# Shaping a minibinder for a Paracholeplasma protein

The target comes from a putative Paracholeplasma protein, annotated as a bipartite prolipoprotein diacylglyceryl transferase and phosphatase domain.

Target sequence: MIDTVLFDLDGTLVDTNELIIDTVDHVFKTHLKQHQLEREDYIKFIGPTLRESFLNYAKSEAEIDYLIKAYKEKNLELHDHYVKAFEGASLLLSELKKEGYQLAIVSSKMNHMVRRGLAVTNLISFFDVIIGSDDVIKHKPDKEPILKALSFFKEVKKAIYVGDHPNDIMAAKNANIMSCGMNYSLHKEALLKANADFYIDSLIQLKEVLQHV

Starting minibinder, 69 residues: MFKLPKGMDLEDFTKEQRQQIYKLTREGHEEYFQIELEKNGSEDAEEALEEYAEEFNEKLKELMEELKQ

In silico complex, binder last:
């Protein structure tokens, strides 16, 4: 019945949490040494824009720009080593592809960085369509990214969006498609409040969801 | 990086035409990614990526104008 599965990348298929945490830690230890932050403080950088997050620690726009540049340089250095697929990602995607599902990535990350993460984790060949932030004008929770991804398939009967952030669930609702939330999300409380159609503990459990809908 | 031409929307094209548009954008993103990998975030990379994006957007505009005829 469902013939099309769309996935978020970060936090859903690939784990980027430690990448962000260690990048922020580096920036603070190198450029903001007067601040003695703990892991819980670094986790707060997961979600907001870098500018918004550094605003609390910088005294000028020039310093914020400098910190963002330092962050981006270190993040790129660490990226390929840190980015790992969540357990079961390759197995799930291989089985879905073998069964004839149409597969897409819909991410709030720039397309070339999405491709980099998929290449490092050996997942890029599974996806027929890849939509990044630079492919759309309006971003999640708006429906545009999902609708654009769907527009590149010749025929879509029924689709599901799999994600780990409340914005993913809301984007799916706004696009009138089904949604599945990942229970390993760092945003689990907000994700549950978004009221997805399904919640699963591991990627391979998605096959059971697809069999019953 | 890749922008739809002013006044054009994907909804204005058939599904077959969208497949042609996506093929071009996919090739564009693949090349963009290879340029970034080759230069590994250097200053040369930023300039090369901007130049490529401009060239690609011209190709995208030409294809979409041709398909609307």
């Amino acid at each position: 019945m469902i013939d099309t599965v769309l996935f978020d990348l970060d936090g859903t298929l690939v784990d980027t949490n430690e990448l962000i945490i260690d990048t922020v830690d580096h920036v603070f230890k190198t450029h903001l040494k007067q601040h003695q932050l703990e892991r819980e403080d670094y986790i707060k950088f997961i979600g907001p824009t870098l500018r918004e997050s550094f605003l609390n620690y910088a005294k000028s726009e020039a310093e914020i720009d400098y910190l963002i540049k330092a962050y981006k340089e270190k993040n790129l250095e660490l990226h390929d080593h840190y980015v790992k697929a969540f357990e079961g990602a390759s197995l799930l995607l291989s089985e879905l592809k073998k069964e004839g599902y149409q597969l897409a990535i819909v991410s709030s990350k720039m397309n070339h960085m999405v491709r980099r993460g998929l290449a490092v984790t050996n997942l890029i060949s599974f996806f027929d369509v890849i939509i990044g932030s630079d492919d759309v004008i309006k971003h999640k929770p708006d429906k545009e990214p999902i609708l654009k991804a769907l527009s590149f398939f010749k025929e879509v009967k029924k689709a599901i969006y799999v994600g780990d952030h409340p914005n993913d669930i809301m984007a799916a609702k706004n696009a009138n498609i089904m949604s599945c939330g990942m229970n390993y999300s760092l945003h689990k409380e907000a994700l549950l409040k978004a009221n997805a159609d399904f919640y699963i503990d591991s990627l391979i459990q998605l096959k059971e969801v697809l069999q019953h809908v | 990086m890749f922008k739809l031409p002013k006044g054009m929307d994907l909804e204005d094209f058939t599904k077959e035409q969208r497949q042609q548009i996506y093929k071009l954008t996919r090739e564009g993103h693949e090349e963009y990614f290879q340029i970034e990998l080759e230069k590994n975030g250097s200053e040369d990379a930023e300039e090369a990526l901007e130049e490529y994006a401009e060239e690609f957007n011209e190709k995208l505009k030409e294809l979409m104008e041709e398909l609307k005829q």

The site combines a polar, positively charged target helix (N111, H112, R115, R116), a strand with available backbone groups around I130, and a patch around K148 and F152. The binder's second helix spans these features.

Structures and binding outcomes alike are computed here, and none is measured. Each step mutates the best design so far, and mutations always refer to the binder.

## The second helix and its flanking loops

Step 1. R18→E: keep or toss, binding-wise?

Result: Either, as predicted binding is about the same, so R18 stays. The arginine rests against target S151, whereas glutamate only grazes S151 and F152. Binder K15 gains hydrogen bonds to the target backbone at S151 and F153, which may compensate.

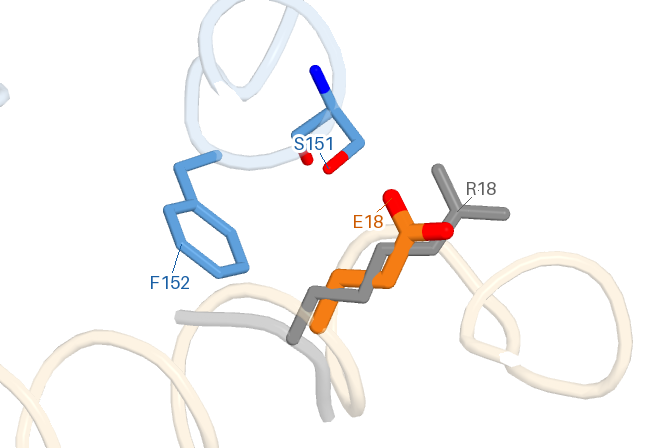
R18→E beside target S151 and F152, with the old side chain gray, the new one orange and target residues blue. Each close-up shows one of several predicted models, with close polar atoms joined by dashes; the description keeps to bonds found in a majority of the models.

Step 2. Does F33→Q strengthen binding?

Result: No, predicted binding gets weaker. The phenylalanine lies against target R115, R116 and A119, while the glutamine variant cannot be placed reliably. A ring probably suits alanine and the hydrocarbon stems of the arginines better than a polar amide does.

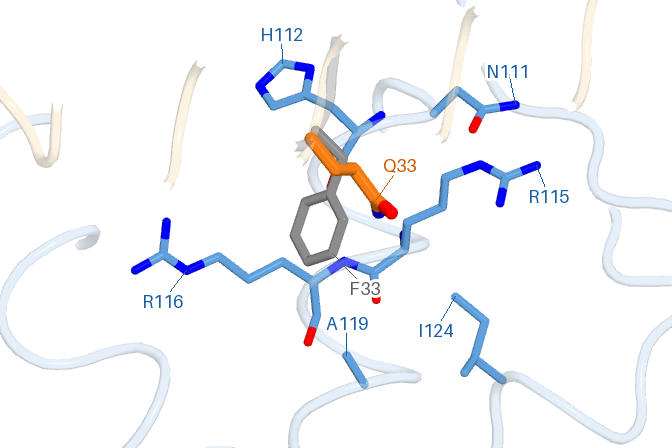
F33→Q, overlaid on the earlier pose, near target R115, R116 and A119.

Step 3. What is the net effect of Y22→F with G41→L?

Result: A net loss in predicted binding. Binder Y22 hydrogen-bonds to the target backbone at D128 and I130 and touches V129 and F152, while binder G41, in a loop, skims target L76. The variant's placement is uncertain. Losing the tyrosine hydroxyl is a plausible cause, but so is replacing a flexible glycine.

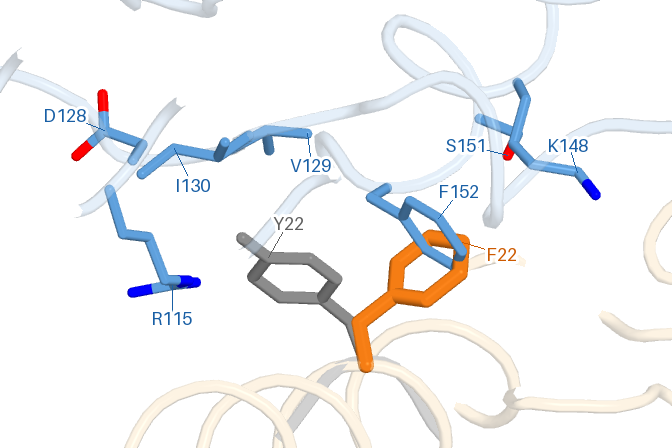
Y22→F, overlaid on the earlier pose, near target D128, V129, I130 and F152.

Step 4. Do K6→R and L10→Y make the binder less effective?

Result: No, it is predicted to bind more effectively, and both carry forward. At loop position 10, leucine meets target K148 and F152, whereas tyrosine meets K148 and S151. Neither residue at position 6 makes a lasting contact, and binder M1 now reaches target M110. The tyrosine's broad ring may help, but its contribution is not isolated.

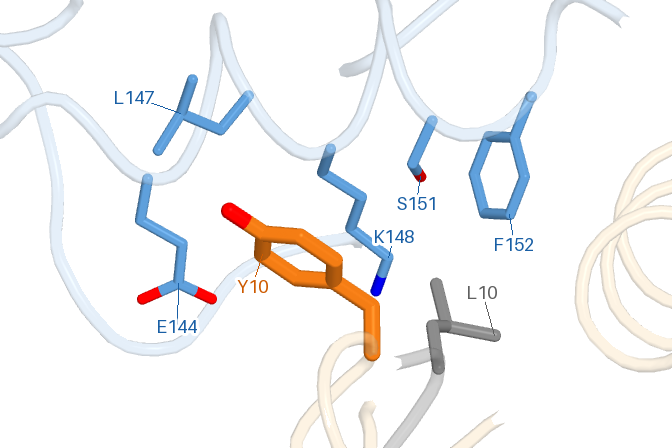
L10→Y among target L147, K148, S151 and F152.

## Around the target's charged helix

Step 5. How does H29→Q affect recognition of the target?

Result: Predicted recognition suffers badly. Binder H29 hydrogen-bonds to target N111 and D135 and leans on R115. No dependable bound arrangement emerges with glutamine. An amide can also form hydrogen bonds, so the shape and rigidity of the histidine ring may matter.

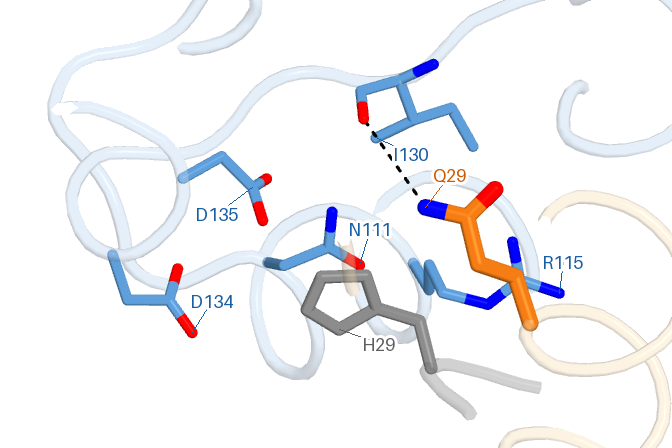
H29→Q near target N111, R115 and D135.

Step 6. Does E36→L disrupt association with the target?

Result: Yes, modelled association weakens. The glutamate forms a hydrogen bond with target H112 and a salt bridge with R116, while leucine hardly reaches either. It apparently gives up polar interactions without supplying much nonpolar contact in return.

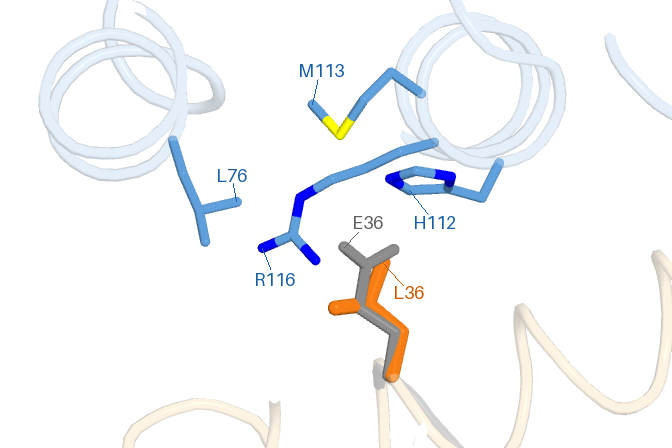
E36→L near target L76, H112, M113 and R116.

Step 7. G7→E, F33→Y and N40→E: keep or toss?

Result: Keep all three, as predicted binding improves. Binder Y33 retains the ring's contacts with target R115, R116 and A119, and position 7 has no stable contact before or after. Where binder N40 only brushes target R116, E40 forms a salt bridge, and binder E36 loses its own bridge to that arginine. Binder E30 also pairs with target R115. Better charge matching may contribute, though no single mutation can take the credit.

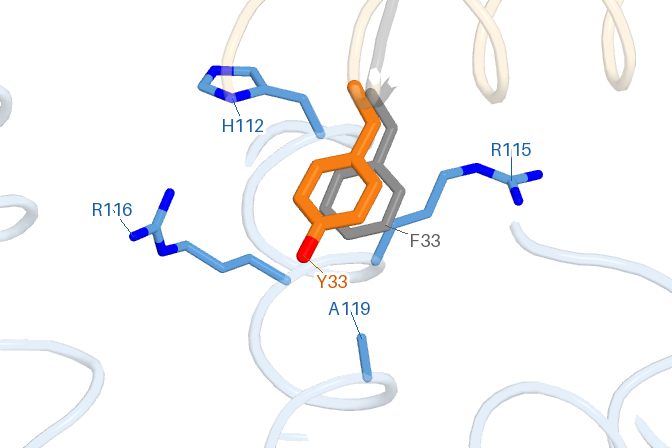
F33→Y beside target H112, R115, R116 and A119.

Step 8. Do R18→K and L37→F strengthen binding?

Result: No, predicted binding gets much weaker. Lysine keeps arginine's contacts with target S151 and F152. Binder L37 has a glancing contact with target R116, and F37 finds no steady partner. Elsewhere, binder Q19 loses target K154, binder E30 loses its bridge to target R115, and binder Y22 gains a hydrogen bond to the target's D128 backbone. These shifts do not clearly explain so large a loss.

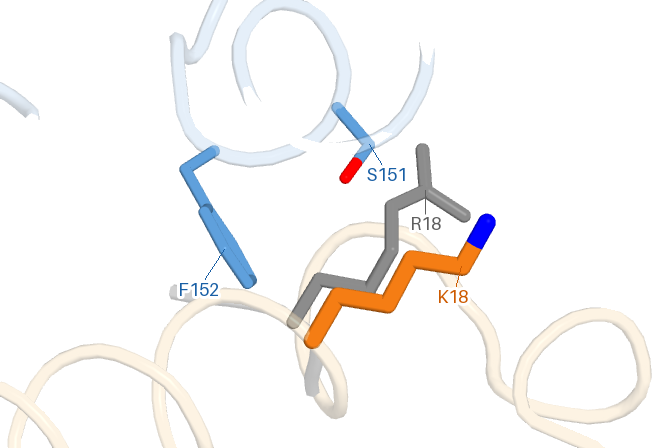
R18→K beside target S151 and F152.

Step 9. What is the net effect of putting E36→F into the best design so far?

Result: A net gain in predicted binding, and F36 carries forward. The hydrogen bond to target H112 gives way to ring contacts with L76, H112, M113 and R116. Binder Y33 gains target H112 but loses A119, binder E40 reaches target L76, and binder E30 loses its salt bridge.

Phenylalanine may fill a space that leucine cannot span in step 6. The background also differs, since binder E40 now provides the charge partner for target R116.

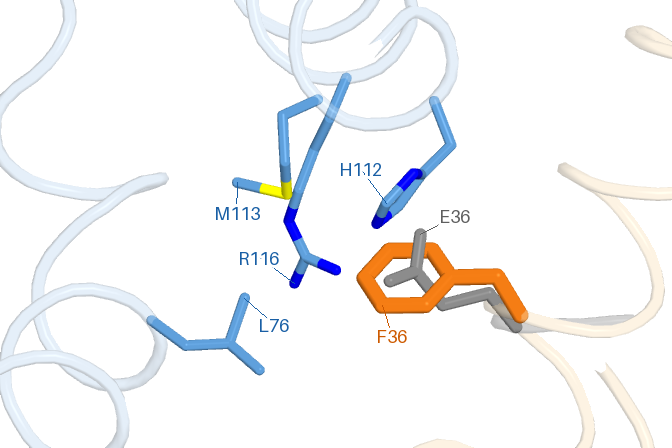
E36→F among target L76, H112, M113 and R116.

## The middle of the interface

Step 10. Does H29→Q make this updated binder less effective?

Result: Yes, it is predicted to bind less effectively. Glutamine preserves the contact with target N111 and the hydrogen bond to D135, but loses histidine's close fit against D135. Binder Y22 also loses its hydrogen bond to target I130. Keeping a local hydrogen bond seems insufficient to replace the ring.

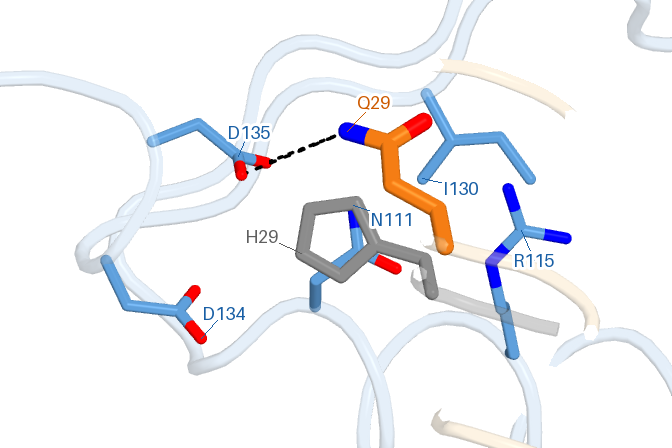
H29→Q with target N111, I130 and D135.

Step 11. What does Y22→K do to recognition of the target?

Result: Modelled recognition suffers greatly. Tyrosine sits against target V129 and F152 while bonding to the I130 backbone, and the lysine variant has no trustworthy placement. A flexible, charged chain probably cannot reproduce that pairing of a flat surface with a well-positioned hydroxyl.

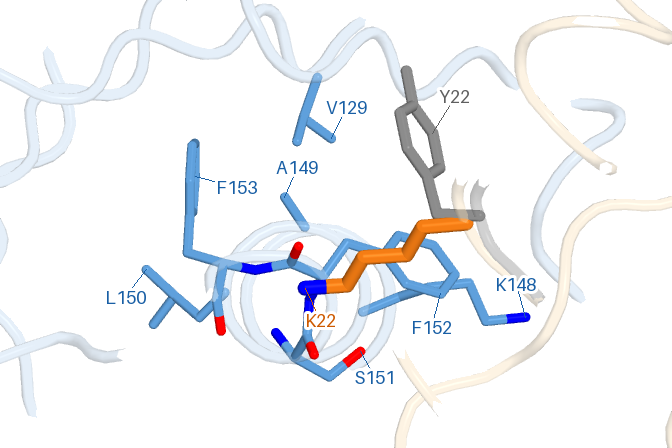
Y22→K, overlaid on the earlier pose, near target V129, K148 and F152.

## The first helix and the patch around target F152

Step 12. Does P5→F disrupt association with the target?

Result: No, predicted association is strongly promoted, and F5 carries forward. Proline has no persistent target contact. Phenylalanine nestles among target I131, D135, K148 and F152, and its backbone hydrogen-bonds to K148. Binder R6 now meets target D134, D135 and V136, while binder L4 leaves target K148. The ring likely buries nonpolar surface, and removing proline may also let the first helix settle differently.

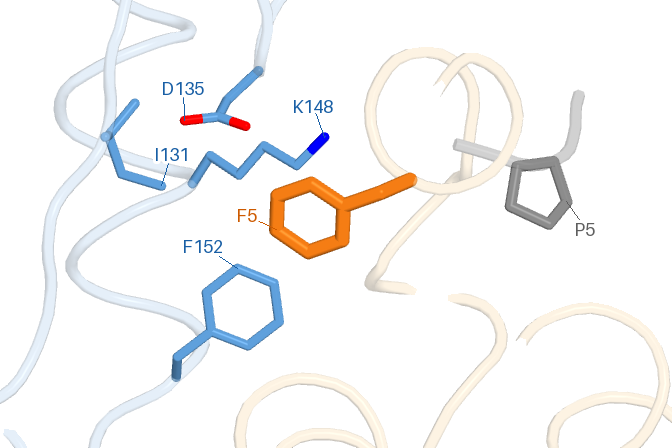
P5→F, with the old binder overlaid on the new pose, near target I131, D135, K148 and F152.

Step 13. R6→K: keep or toss?

Result: Either, since predicted binding is essentially unchanged, so R6 stays. Lysine trades target D134 for I137, retaining D135, V136 and the hydrogen bond from its own backbone to target K148. Both long, positive side chains appear to suit this acidic loop.

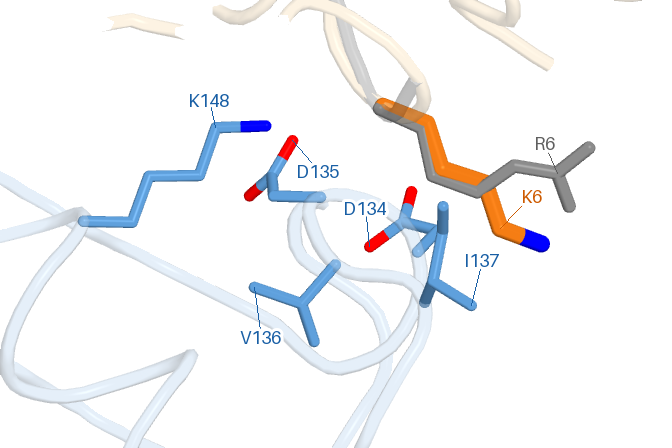
R6→K beside target D134, D135, V136, I137 and K148.

Step 14. Do F5→Q, R26→Y and F36→Q together strengthen binding?

Result: No, computed binding is far weaker. Binder Q5 keeps target D135 and its backbone's bond to K148, but loses the ring's contacts with I131, K148 and F152. Binder Q36 retains only target H112. Binder Y26 rests on target R115, where R26 merely skirts R115, F127 and D128, and binder E30 regains its salt bridge. Removing both phenylalanines is the likely cause, although the three effects cannot be separated.

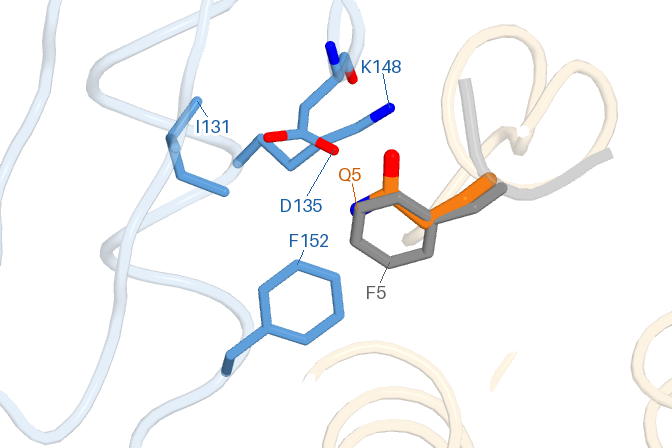
F5→Q among target I131, D135, K148 and F152.

Step 15. What is the net effect of R18→S?

Result: Essentially no net effect on predicted binding, so R18 remains. Serine touches target F152 but loses S151. Binder K15 gains hydrogen bonds to the target backbone at L150 and F153, and binder R6 loses target D134. As in step 1, the arginine looks dispensable.

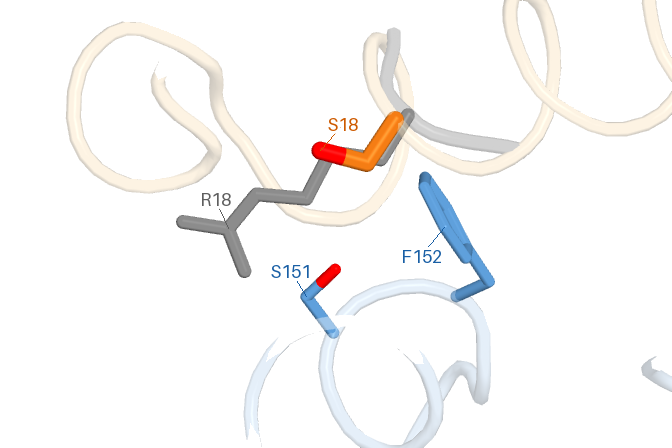
R18→S beside target S151 and F152.

## The whole interface

The best design overall comes from step 12 and is predicted to bind far better than the start, with a confidently modelled interface. It carries P5→F, K6→R, G7→E, L10→Y, F33→Y, E36→F and N40→E.

Final sequence: MFKLFREMDYEDFTKEQRQQIYKLTREGHEEYYQIFLEKEGSEDAEEALEEYAEEFNEKLKELMEELKQ

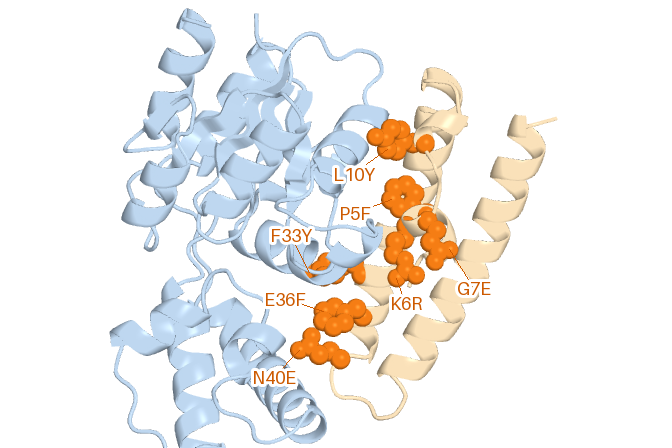
The final complex, with the target pale blue, the binder pale orange and side chains that differ from the start as orange spheres.

The predictions favor aromatic side chains spread across this site. The clearest evidence is for binder F5 against target I131 and F152, and binder F36 against target L76 and M113, since each helps as a single mutation. Between them, the predictions favor rings that also form hydrogen bonds: binder Y22 at the target's strand and binder H29 at target D135.

Binder position 33 suits phenylalanine or tyrosine against the target's arginines. Binder Y10 near target K148 and an acidic position 40 near target R116 are reasonable choices, though supported only in combination with other mutations. Binder position 6 accepts arginine or lysine, and position 18 tolerates glutamate or serine.

In the binder, the predictions argue against lysine at 22, glutamine at 29 or 33, and leucine in place of a salt-bridging E36. They also disfavor Y22→F with G41→L, R18→K with L37→F, and glutamines at 5 and 36 together with R26→Y.